# A nanobody against a Spo0A homolog

A phenylalanine projects from a helix of the Stage 0 sporulation protein A homolog of Lacrimispora amygdalina, offering a broad nonpolar face to a binding partner. This ring and the neighbouring loop and strand formed the target site for a nanobody (VHH) of 118 residues. All structures and effects on binding described here were computed, and none was tested by experiment.

Target sequence: MIKIAVCDDDDKMILELKNKISGYMNETSYKAGIYAFSCAEDLLKSDILFDIVFLDIQMGGMTGMEAAKRIRQSGSECFLIFVTVLKEYVYDAFSVEASDYLLKPINSLSKPAAAKAKHRNF

Starting nanobody: EVQLVESGGGLVQPGGSLRLSCAASDYLSNFNIMGWYRQAPGKGREFVAAIFRLGSLIYADSVKGRFTISRDNSKNTVYLQMNSLRAEDTAVYYCAASKRGSGGPPYWGQGTQVTVSS

Modelled complex:
């Protein structure tokens, strides 16, 4: 079972991402658990080993970029996917080894990440 | 040790086209991100374009619609097709790459000069 985190302080975005991910996973043979977090602190407190993390950058409190750095410092090699309106953090994405960078608004063509993340030697 | 070697720069007239290449000494599948930055005289290095392992393409607003980033995994090469070139595109263009699992800083090439002048 693929374990997927979605972290965004906007409840509408969380719902949109969960629906898009669920829709894609239902078309595949992969089973997924989707776990939602409204802040980076709650994501980091989770003891679940996520395979994929969808992460907004601009959040109240800890930013998604700070959370991404902490995720990597813990030794995690999860597929890290930024979902944001901001282009200015692409350089920082290099240092946290982000696997994708999705600009909001998310459209119906933004779902391939879950299937690709299953094949880590992409 | 990863090496990135840029090529394809040169002198071109406004409105012209150039194709830059960045040859990597390792398989492209070992990188999460590859991209292009540029530095004009007297300015800081600025983002141009990036291609992410999972397929997203991100462009700076100043080049969107004119530049296209792509890759050829069989040649371990990333390309930047630059069309409708303008004087403000004059810069040294650098290839950058983030290696999967390294935890270290990005790798940089030595740069290739692009000059847009009549």
């Amino acid at each position: 079972m693929i374990k997927i985190a979605v972290c965004d302080d906007d409840d509408k975005m969380i719902l949109e991402l969960k629906n898009k991910i669920s829709g894609y996973m239902n078309e595949t043979s992969y089973k997924a658990g989707i776990y939602a977090f409204s802040c980076a602190e709650d994501l980091l407190k989770s003891d679940i080993l996520f395979d994929i993390v969808f992460l907004d950058i601009q959040m109240g409190g800890m930013t998604g970029m700070e959370a991404a750095k902490r995720i990597r410092q813990s030794g995690s090699e999860c597929f890290l996917i930024f979902v944001t309106v901001l282009k200015e953090y692409v350089y920082d994405a290099f240092s946290v080894e982000a696997s994708d960078y999705l600009l909001k608004p998310i459209n119906s063509l933004s779902k391939p990440a879950a299937a690709k993340a299953k094949h880590r030697n992409f | 040790e990863v090496q990135l070697v840029e090529s394809g720069g040169g002198l071109v007239q406004p409105g012209g086209s150039l194709r830059l290449s960045c040859a990597a000494s390792d398989y492209l599948s070992n990188f999460n991100i590859m991209g292009w930055y540029r530095q004009a005289p007297g300015k800081g290095r600025e983002f141009v374009a990036a291609i992410f392992r999972l397929g997203s393409l991100i462009y700076a607003d100043s080049v969107k619609g004119r530049f296209t980033i792509s890759r050829d995994n069989s040649k371990n090469t990333v390309y930047l097709q630059m069309n409708s070139l303008r004087a403000e595109d004059t810069a040294v263009y650098y290839c950058a790459a983030s290696k999967r699992g390294s935890g270290g800083p990005p790798y940089w090439g030595q740069g290739t000069q692009v000059t847009v002048s009549s």

Residues are numbered sequentially along each chain, not by an antibody scheme. In the starting model, the target's F94 lay among the binder's I33, Y37, A96, S98 and P106. The binder's CDR2 ran alongside target residues S99 to Y101, while its CDR3 backbone formed hydrogen bonds with the target's E97. Each mutant was made from, and compared with, the current lead, initially this starting design. All changes were in the binder.

## 1. N32→R + F52→K + G101→S

In CDR1, N32 touched the target's E97 and A98 and hydrogen-bonded to the E97 backbone. F52, in CDR2, covered the target's V90, A93 and S99 to Y101, and the backbone of G101, in CDR3, bonded to E97. According to the model, these changes likely weakened binding severely. No reliable pose emerged, and the mutant was dropped. Placing charged lysine in a largely nonpolar site was a plausible cause, though not an isolated one.

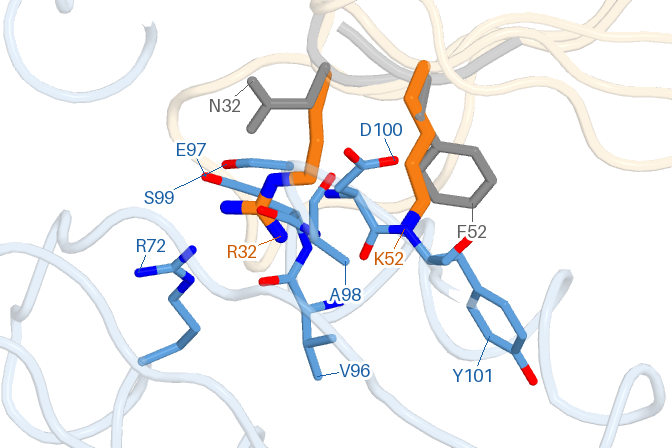
F52→K and N32→R laid onto the earlier pose near target residues E97 to Y101, with old side chains in gray, new ones in orange and the target in blue. In every panel, a dashed line is a polar contact in that particular model; the text goes by what most predictions agree on, which may be fewer bonds.

## 2. L54→V

L54, in CDR2, lay against the target's F79, I81, S99, D100, A113 and K116, and its backbone hydrogen-bonded to S99 and K116. Following L54→V, the binder was predicted to bind far less tightly, and leucine stayed. The complex could not be modelled with confidence. Valine branches close to the main chain and may have disfavoured the turn that presented this backbone to the target.

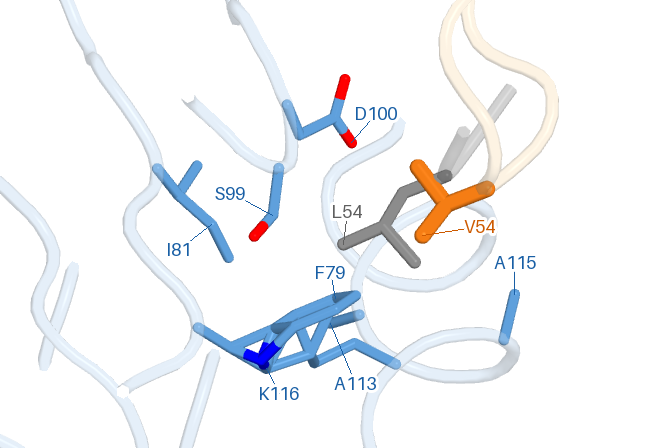
L54→V with target residues F79, I81, S99, D100 and K116.

## 3. F52→H + G55→N + P106→V

F52 covered the target patch around A93, its CDR2 neighbour G55 grazed the target's D100, and P106, in CDR3, rested on the target's Y91 and F94. The combination was likely very detrimental to binding relative to the current lead, and was discarded. Its placement was uncertain. A more polar ring and the loss of proline's rigidity could each have contributed.

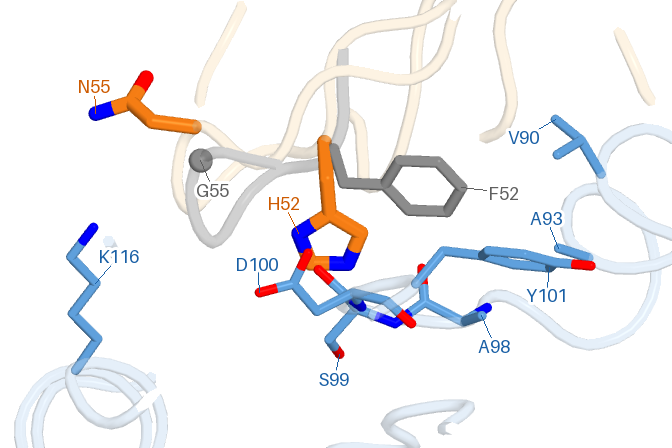
F52→H and G55→N laid onto the earlier pose, with target residues V90, A93, D100 and Y101.

## 4. N32→H + R53→K + I58→F

N32 met the target's E97 and A98. In CDR2, R53 leaned on the target's F79, and I58 on its V90, Y101 and L103. The model suggested that these changes greatly diminished binding, so none was kept. It found no dependable arrangement of the partners. Phenylalanine may have been too large for the isoleucine site, but the three effects could not be separated.

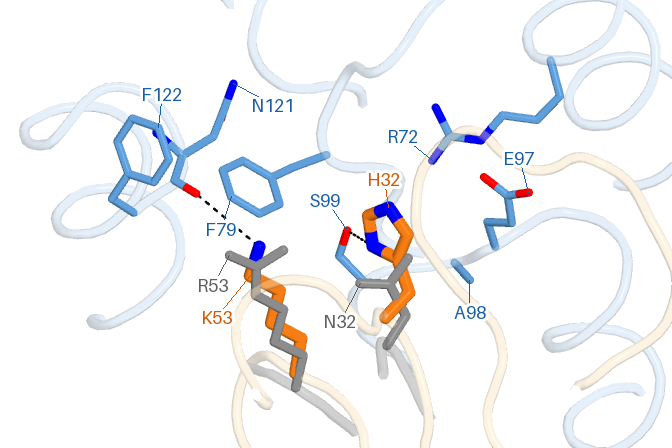
N32→H and R53→K with target residues F79, E97, A98 and S99.

## 5. F52→E + A97→G + P106→A

F52 and P106 made their nonpolar contacts on either side of the target's F94, which A97, in CDR3, only brushed. After these changes the binder was expected to hold the target much more weakly, and the lead stood. No trustworthy pose was obtained. Glutamate near the target's D100 could have been repelled, while the other changes may have loosened CDR3.

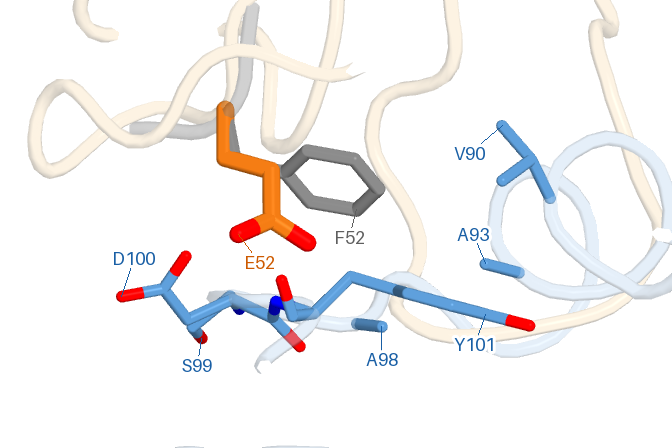
F52→E laid onto the earlier pose, with target residues V90, A93, D100 and Y101.

## 6. G101→Y

G101 contributed a backbone hydrogen bond to the target's E97. Relative to the current lead, G101→Y was predicted to be detrimental to binding, and glycine remained. The tyrosine kept that bond and reached the target's E77, but the binder's R53 lost contact with the target's F79. The added contact perhaps failed to repay the loss of glycine's conformational freedom.

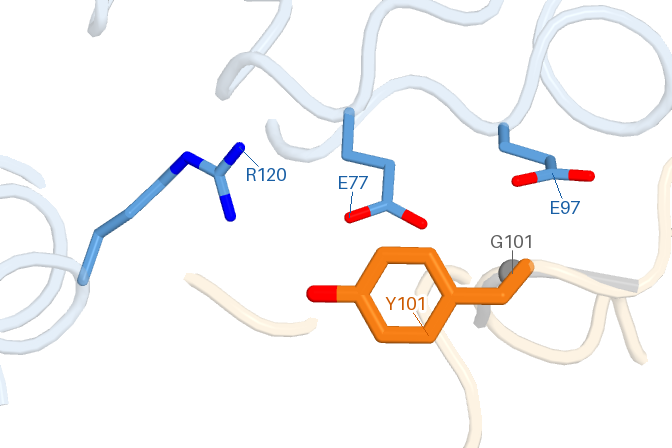
G101→Y with target residues E77, E97 and R120.

## 7. R100→K

R100, in CDR3, made only glancing contact with the target's E97 and R120. From what the model showed, R100→K likely had no appreciable effect on binding, and it was not adopted. Lysine skimmed the target's E77 and E97, while the binder's R53 came near the like-charged target K116. Exchanging one loosely engaged cation for another apparently mattered little.

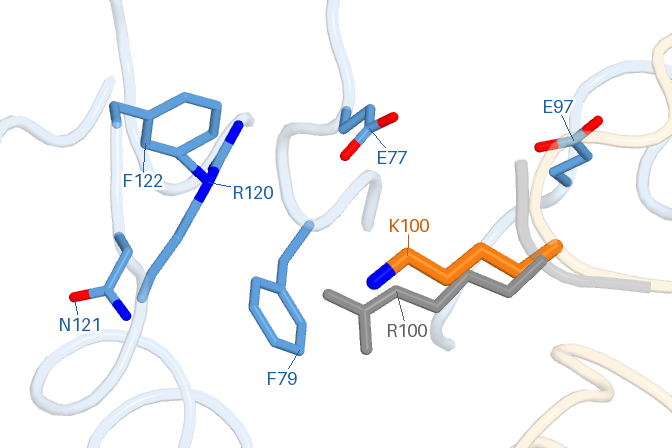
R100→K with target residues E77, F79, E97 and R120.

## 8. F52→L

The F52 ring spanned the target from V90 and A93 to S99, D100 and Y101. With F52→L, the binder was predicted to bind less tightly, so phenylalanine was retained.

Leucine reached only the S99 to Y101 stretch. The binder gained contacts from A50 to the target's F94 and from S102 to its E97. However, the backbones of binder S56 and Y59 lost their bonds to target D100 and K87, and binder I58 left target L103. The ring probably seated the whole of CDR2 in a way that a smaller hydrophobe could not.

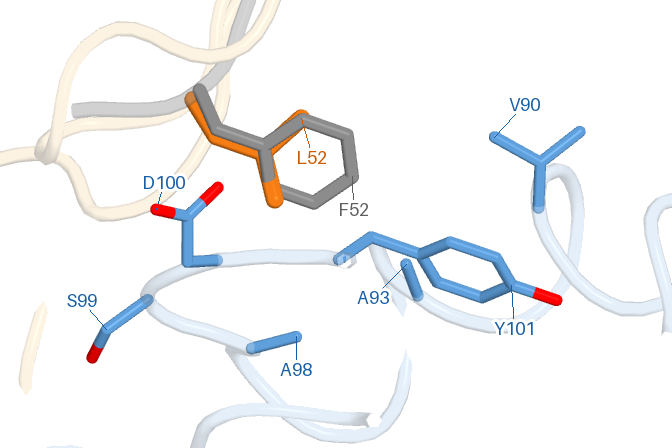
F52→L with target residues V90, A93, S99, D100 and Y101.

## 9. G35→V + S98→T + G104→S

G35, beside CDR1's I33, lightly touched the target's F94. In CDR3, S98 lay against that residue and bonded to its backbone, while G104 grazed the target's E97. Together the changes were likely highly unfavourable for binding, and were set aside. The model could not place the mutant convincingly. All three added bulk, so crowding around the target's F94 was a reasonable suspicion.

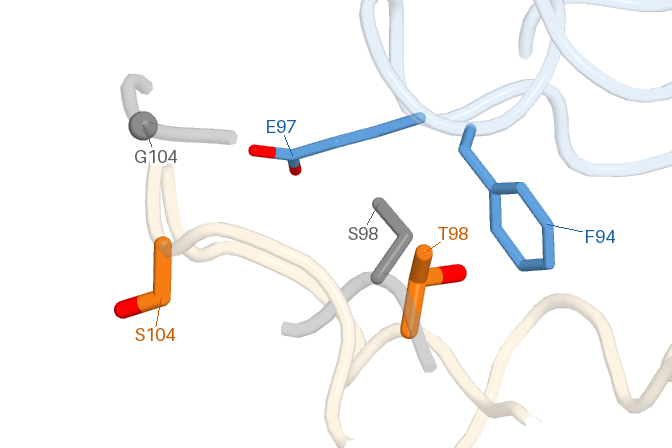
S98→T and G104→S with target residues F94 and E97.

## 10. S98→N

S98 both touched the target's F94 and hydrogen-bonded to its backbone. The model indicated that S98→N likely left binding about the same, and serine stayed. Asparagine preserved both interactions, although the binder's S102 lost its backbone bond to the target's E97. Another small, polar side chain could apparently do the same job.

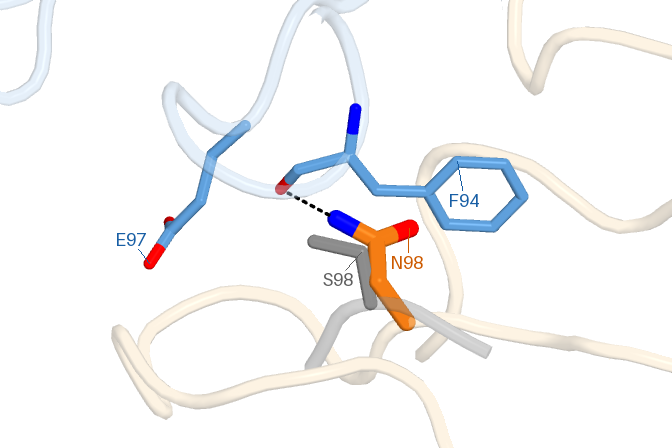
S98→N with target residues F94 and E97.

## 11. N32→I

N32 rested against the target's E97 and A98, with a hydrogen bond to the E97 backbone. Following N32→I, the binder was predicted to bind more tightly, and this mutant became the current lead. Isoleucine gave up the bond and contacted only E97, so the contacts did not explain the gain. A nonpolar side chain may simply have cost less to remove from water.

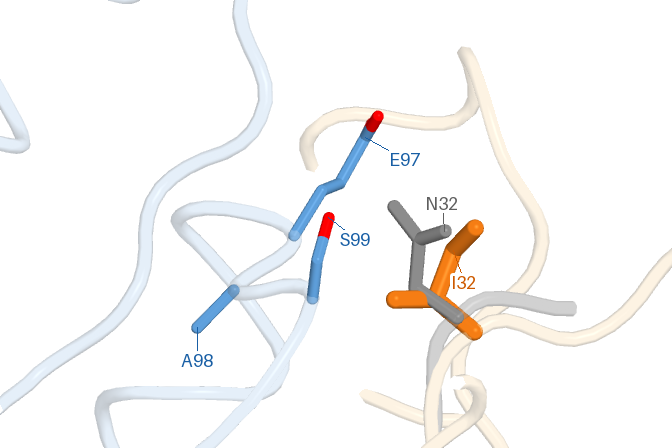
N32→I with target residues E97, A98 and S99.

## 12. F52→L

In the lead carrying I32, F52 touched the target's A98 as well as V90, A93 and S99 to Y101. Here F52→L was likely very harmful to binding, and was rejected. No well-defined pose remained. Leucine had now fared poorly in two backgrounds, supporting the inference that this site needed the ring's broad, flat face.

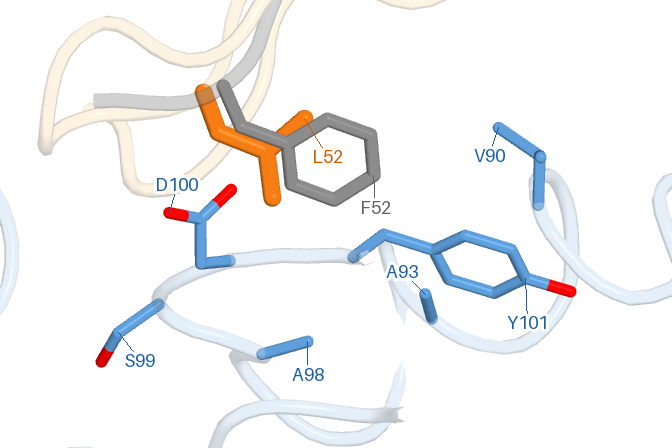
F52→L with target residues V90, A93, A98 and Y101.

## 13. P106→S

P106 nestled against the target's Y91 and F94. By the model's account, P106→S likely reduced binding sharply, so proline stayed. The docking became unreliable. Proline both stacks well on aromatic rings and stiffens a loop, and serine presumably supplied neither property. The earlier mutants containing valine or alanine here were consistent with this reading.

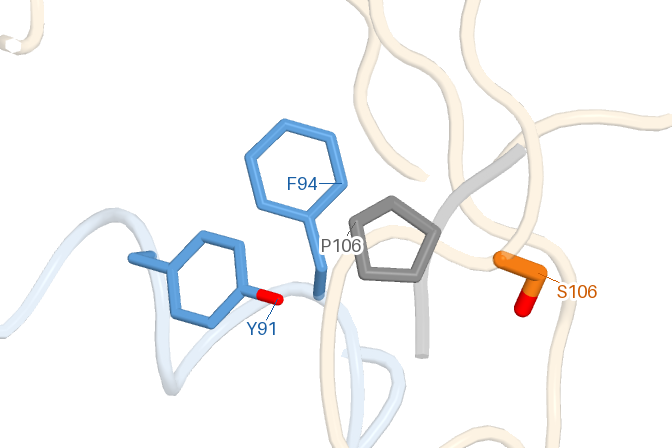
P106→S laid onto the earlier pose, with target residues Y91 and F94.

## 14. A50→V

A50, at the start of CDR2, scarcely reached the target's V90. After A50→V, the binder was expected to bind more tightly, and the mutant took over as lead. Valine contacted the target's V90 and F94, while the binder's F52 lost touch with V90. The extra methyl groups probably filled a gap in the hydrophobic centre of the interface.

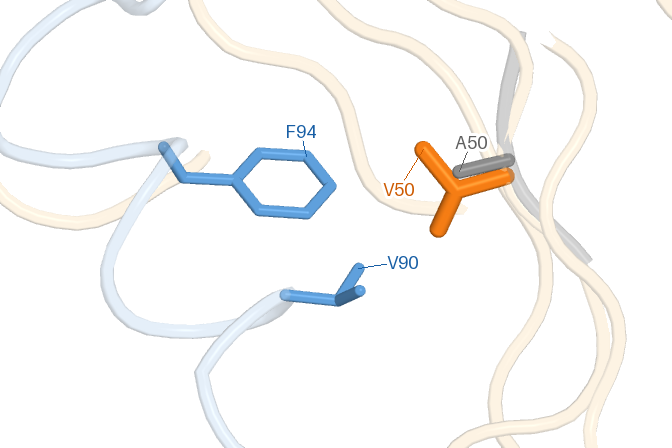
A50→V with target residues V90 and F94.

## 15. I32→K + F52→Y + L54→K

I32 touched the target's E97, and F52 covered its A93 and A98 to Y101. L54 met the target's S99, D100 and A113, pairing backbones with S99. Against the current lead, these changes were predicted to be strongly detrimental to binding, and were not carried forward. The binding mode was unresolved. Two charges and a hydroxyl may have been costly to bury, though no single change could be blamed.

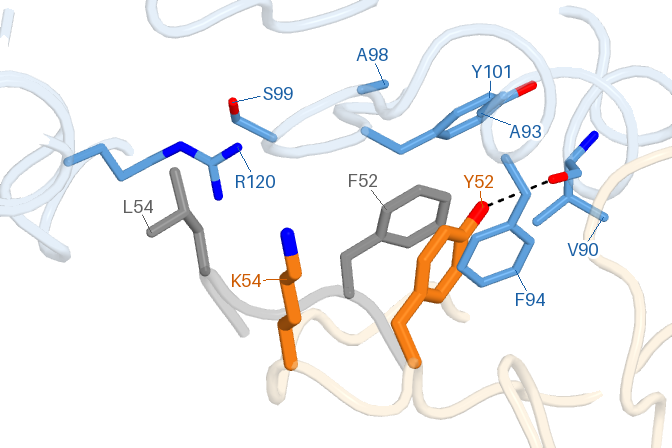
F52→Y and L54→K with target residues A93, S99, Y101 and R120.

## 16. I33→F + K99→Y + G103→R

I33, in CDR1, sat against the target's A93 and F94. In CDR3, K99 brushed the target's E97 and the G103 backbone bonded to it. The model implied that the changes greatly weakened binding, and the lead was unchanged. It offered no credible pose. Larger side chains at 33 and 103 may have obstructed the close approach these contacts required.

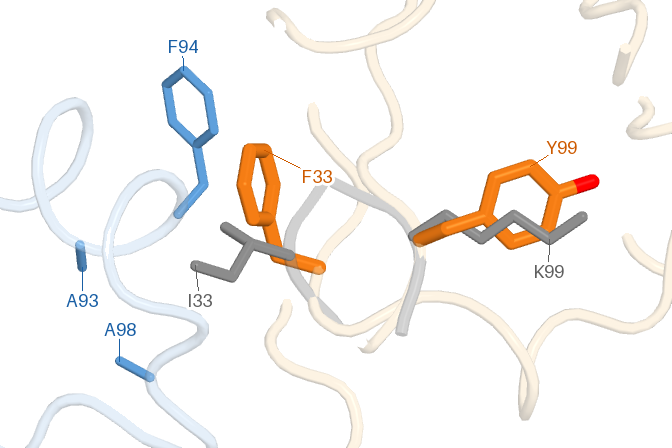
I33→F and K99→Y with target residues A93, F94 and A98.

## 17. S102→K

S102, in CDR3, hydrogen-bonded to the target's E97 through its backbone. Following S102→K, the binder was predicted to bind about as tightly as the current lead, which was retained. Lysine kept the bond, and the binder's R100 gained one to the backbone of the target's E77. A main-chain contact probably made this position tolerant of a different side chain.

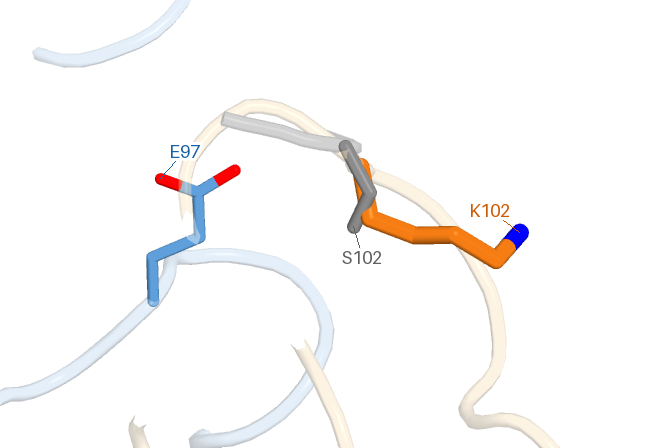
S102→K with target residue E97.

## 18. F31→I + L54→G + S102→K

F31, in CDR1, had no persistent target contact. L54 touched the target's S99, D100 and A113 and paired backbones with S99, while the S102 backbone bonded to the target's E97. The combination was likely beneficial for binding relative to the current lead, which it replaced.

I31 still made no steady contact. G54 kept only the backbone bond, and K102 added contacts with the target's G75 and E77. The binder's I32 now also reached the target's A98 and S99, and its I33 reached E97. Glycine may have eased the CDR2 turn and let CDR1 settle closer. S102→K alone had been predicted neutral, but credit within this combination could not be assigned.

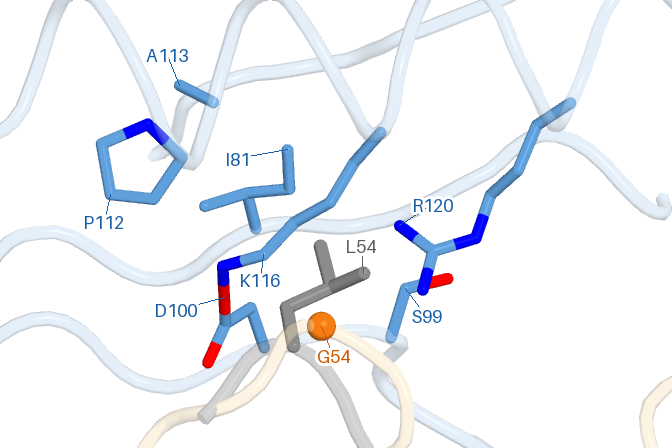
L54→G with target residues I81, S99, D100, A113 and K116.

## 19. G54→Y

G54 engaged the target solely through its backbone bond with S99. According to the model, G54→Y likely diminished binding greatly, and glycine stayed. Tyrosine touched the target's F79, S99 and K116 and made a backbone bond to its S110, but the pairing with S99 disappeared. The binder also lost contact between I32 and target A98, and the backbone bond from S56 to target D100. The ring seemed to win peripheral contacts by pulling CDR2 off the target strand.

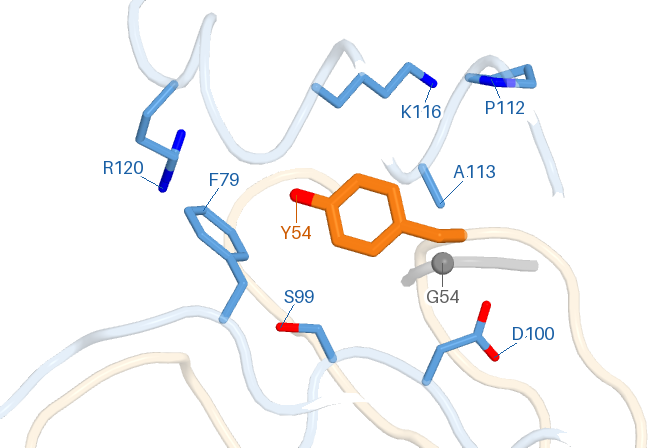
G54→Y with target residues F79, S99, D100 and K116.

## What the target wants from a binder

The best design was mutant 18, carrying F31→I + N32→I + A50→V + L54→G + S102→K. It was predicted to bind far better than the starting nanobody, through a confidently modelled interface.

Final nanobody: EVQLVESGGGLVQPGGSLRLSCAASDYLSNIIIMGWYRQAPGKGREFVAVIFRGGSLIYADSVKGRFTISRDNSKNTVYLQMNSLRAEDTAVYYCAASKRGKGGPPYWGQGTQVTVSS

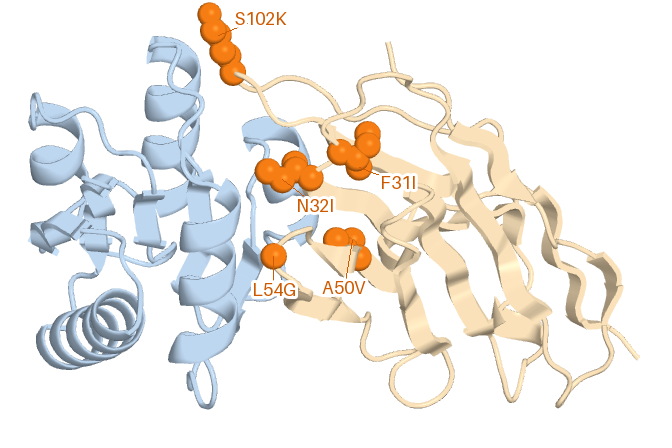
The final complex, with the target in pale blue, the binder in pale orange and side chains that differ from the start as orange spheres.

The predictions favoured a snug nonpolar cover for the target's V90, Y91, A93 and F94. Single changes supported valine at binder position 50, proline at 106 and phenylalanine at 52, whose ring extended to the adjacent strand. Isoleucine was preferred to asparagine at 32, beside the target's E97. The binder's I33, Y37, F47, I58 and W108 completed the cover, although none was varied alone.

Around this centre, the models favoured main-chain hydrogen bonds: binder G54 and S56 with target S99 to Y101, and binder residues 101 to 103 with target E97. Glycine suited positions 54 and 101, serine or asparagine served at 98, and 100 and 102 tolerated lysine. The binder's D61 retained a salt bridge with the target's K87.

The predictions argued against replacing F52 or P106, against valine or tyrosine at 54, and against tyrosine at 101. Charge at 32 or 52 and added bulk at 33 or 35 were also suspect, though only tested in combinations. New contacts at the rim were no predicted advantage when they came at the cost of CDR2's backbone pairing.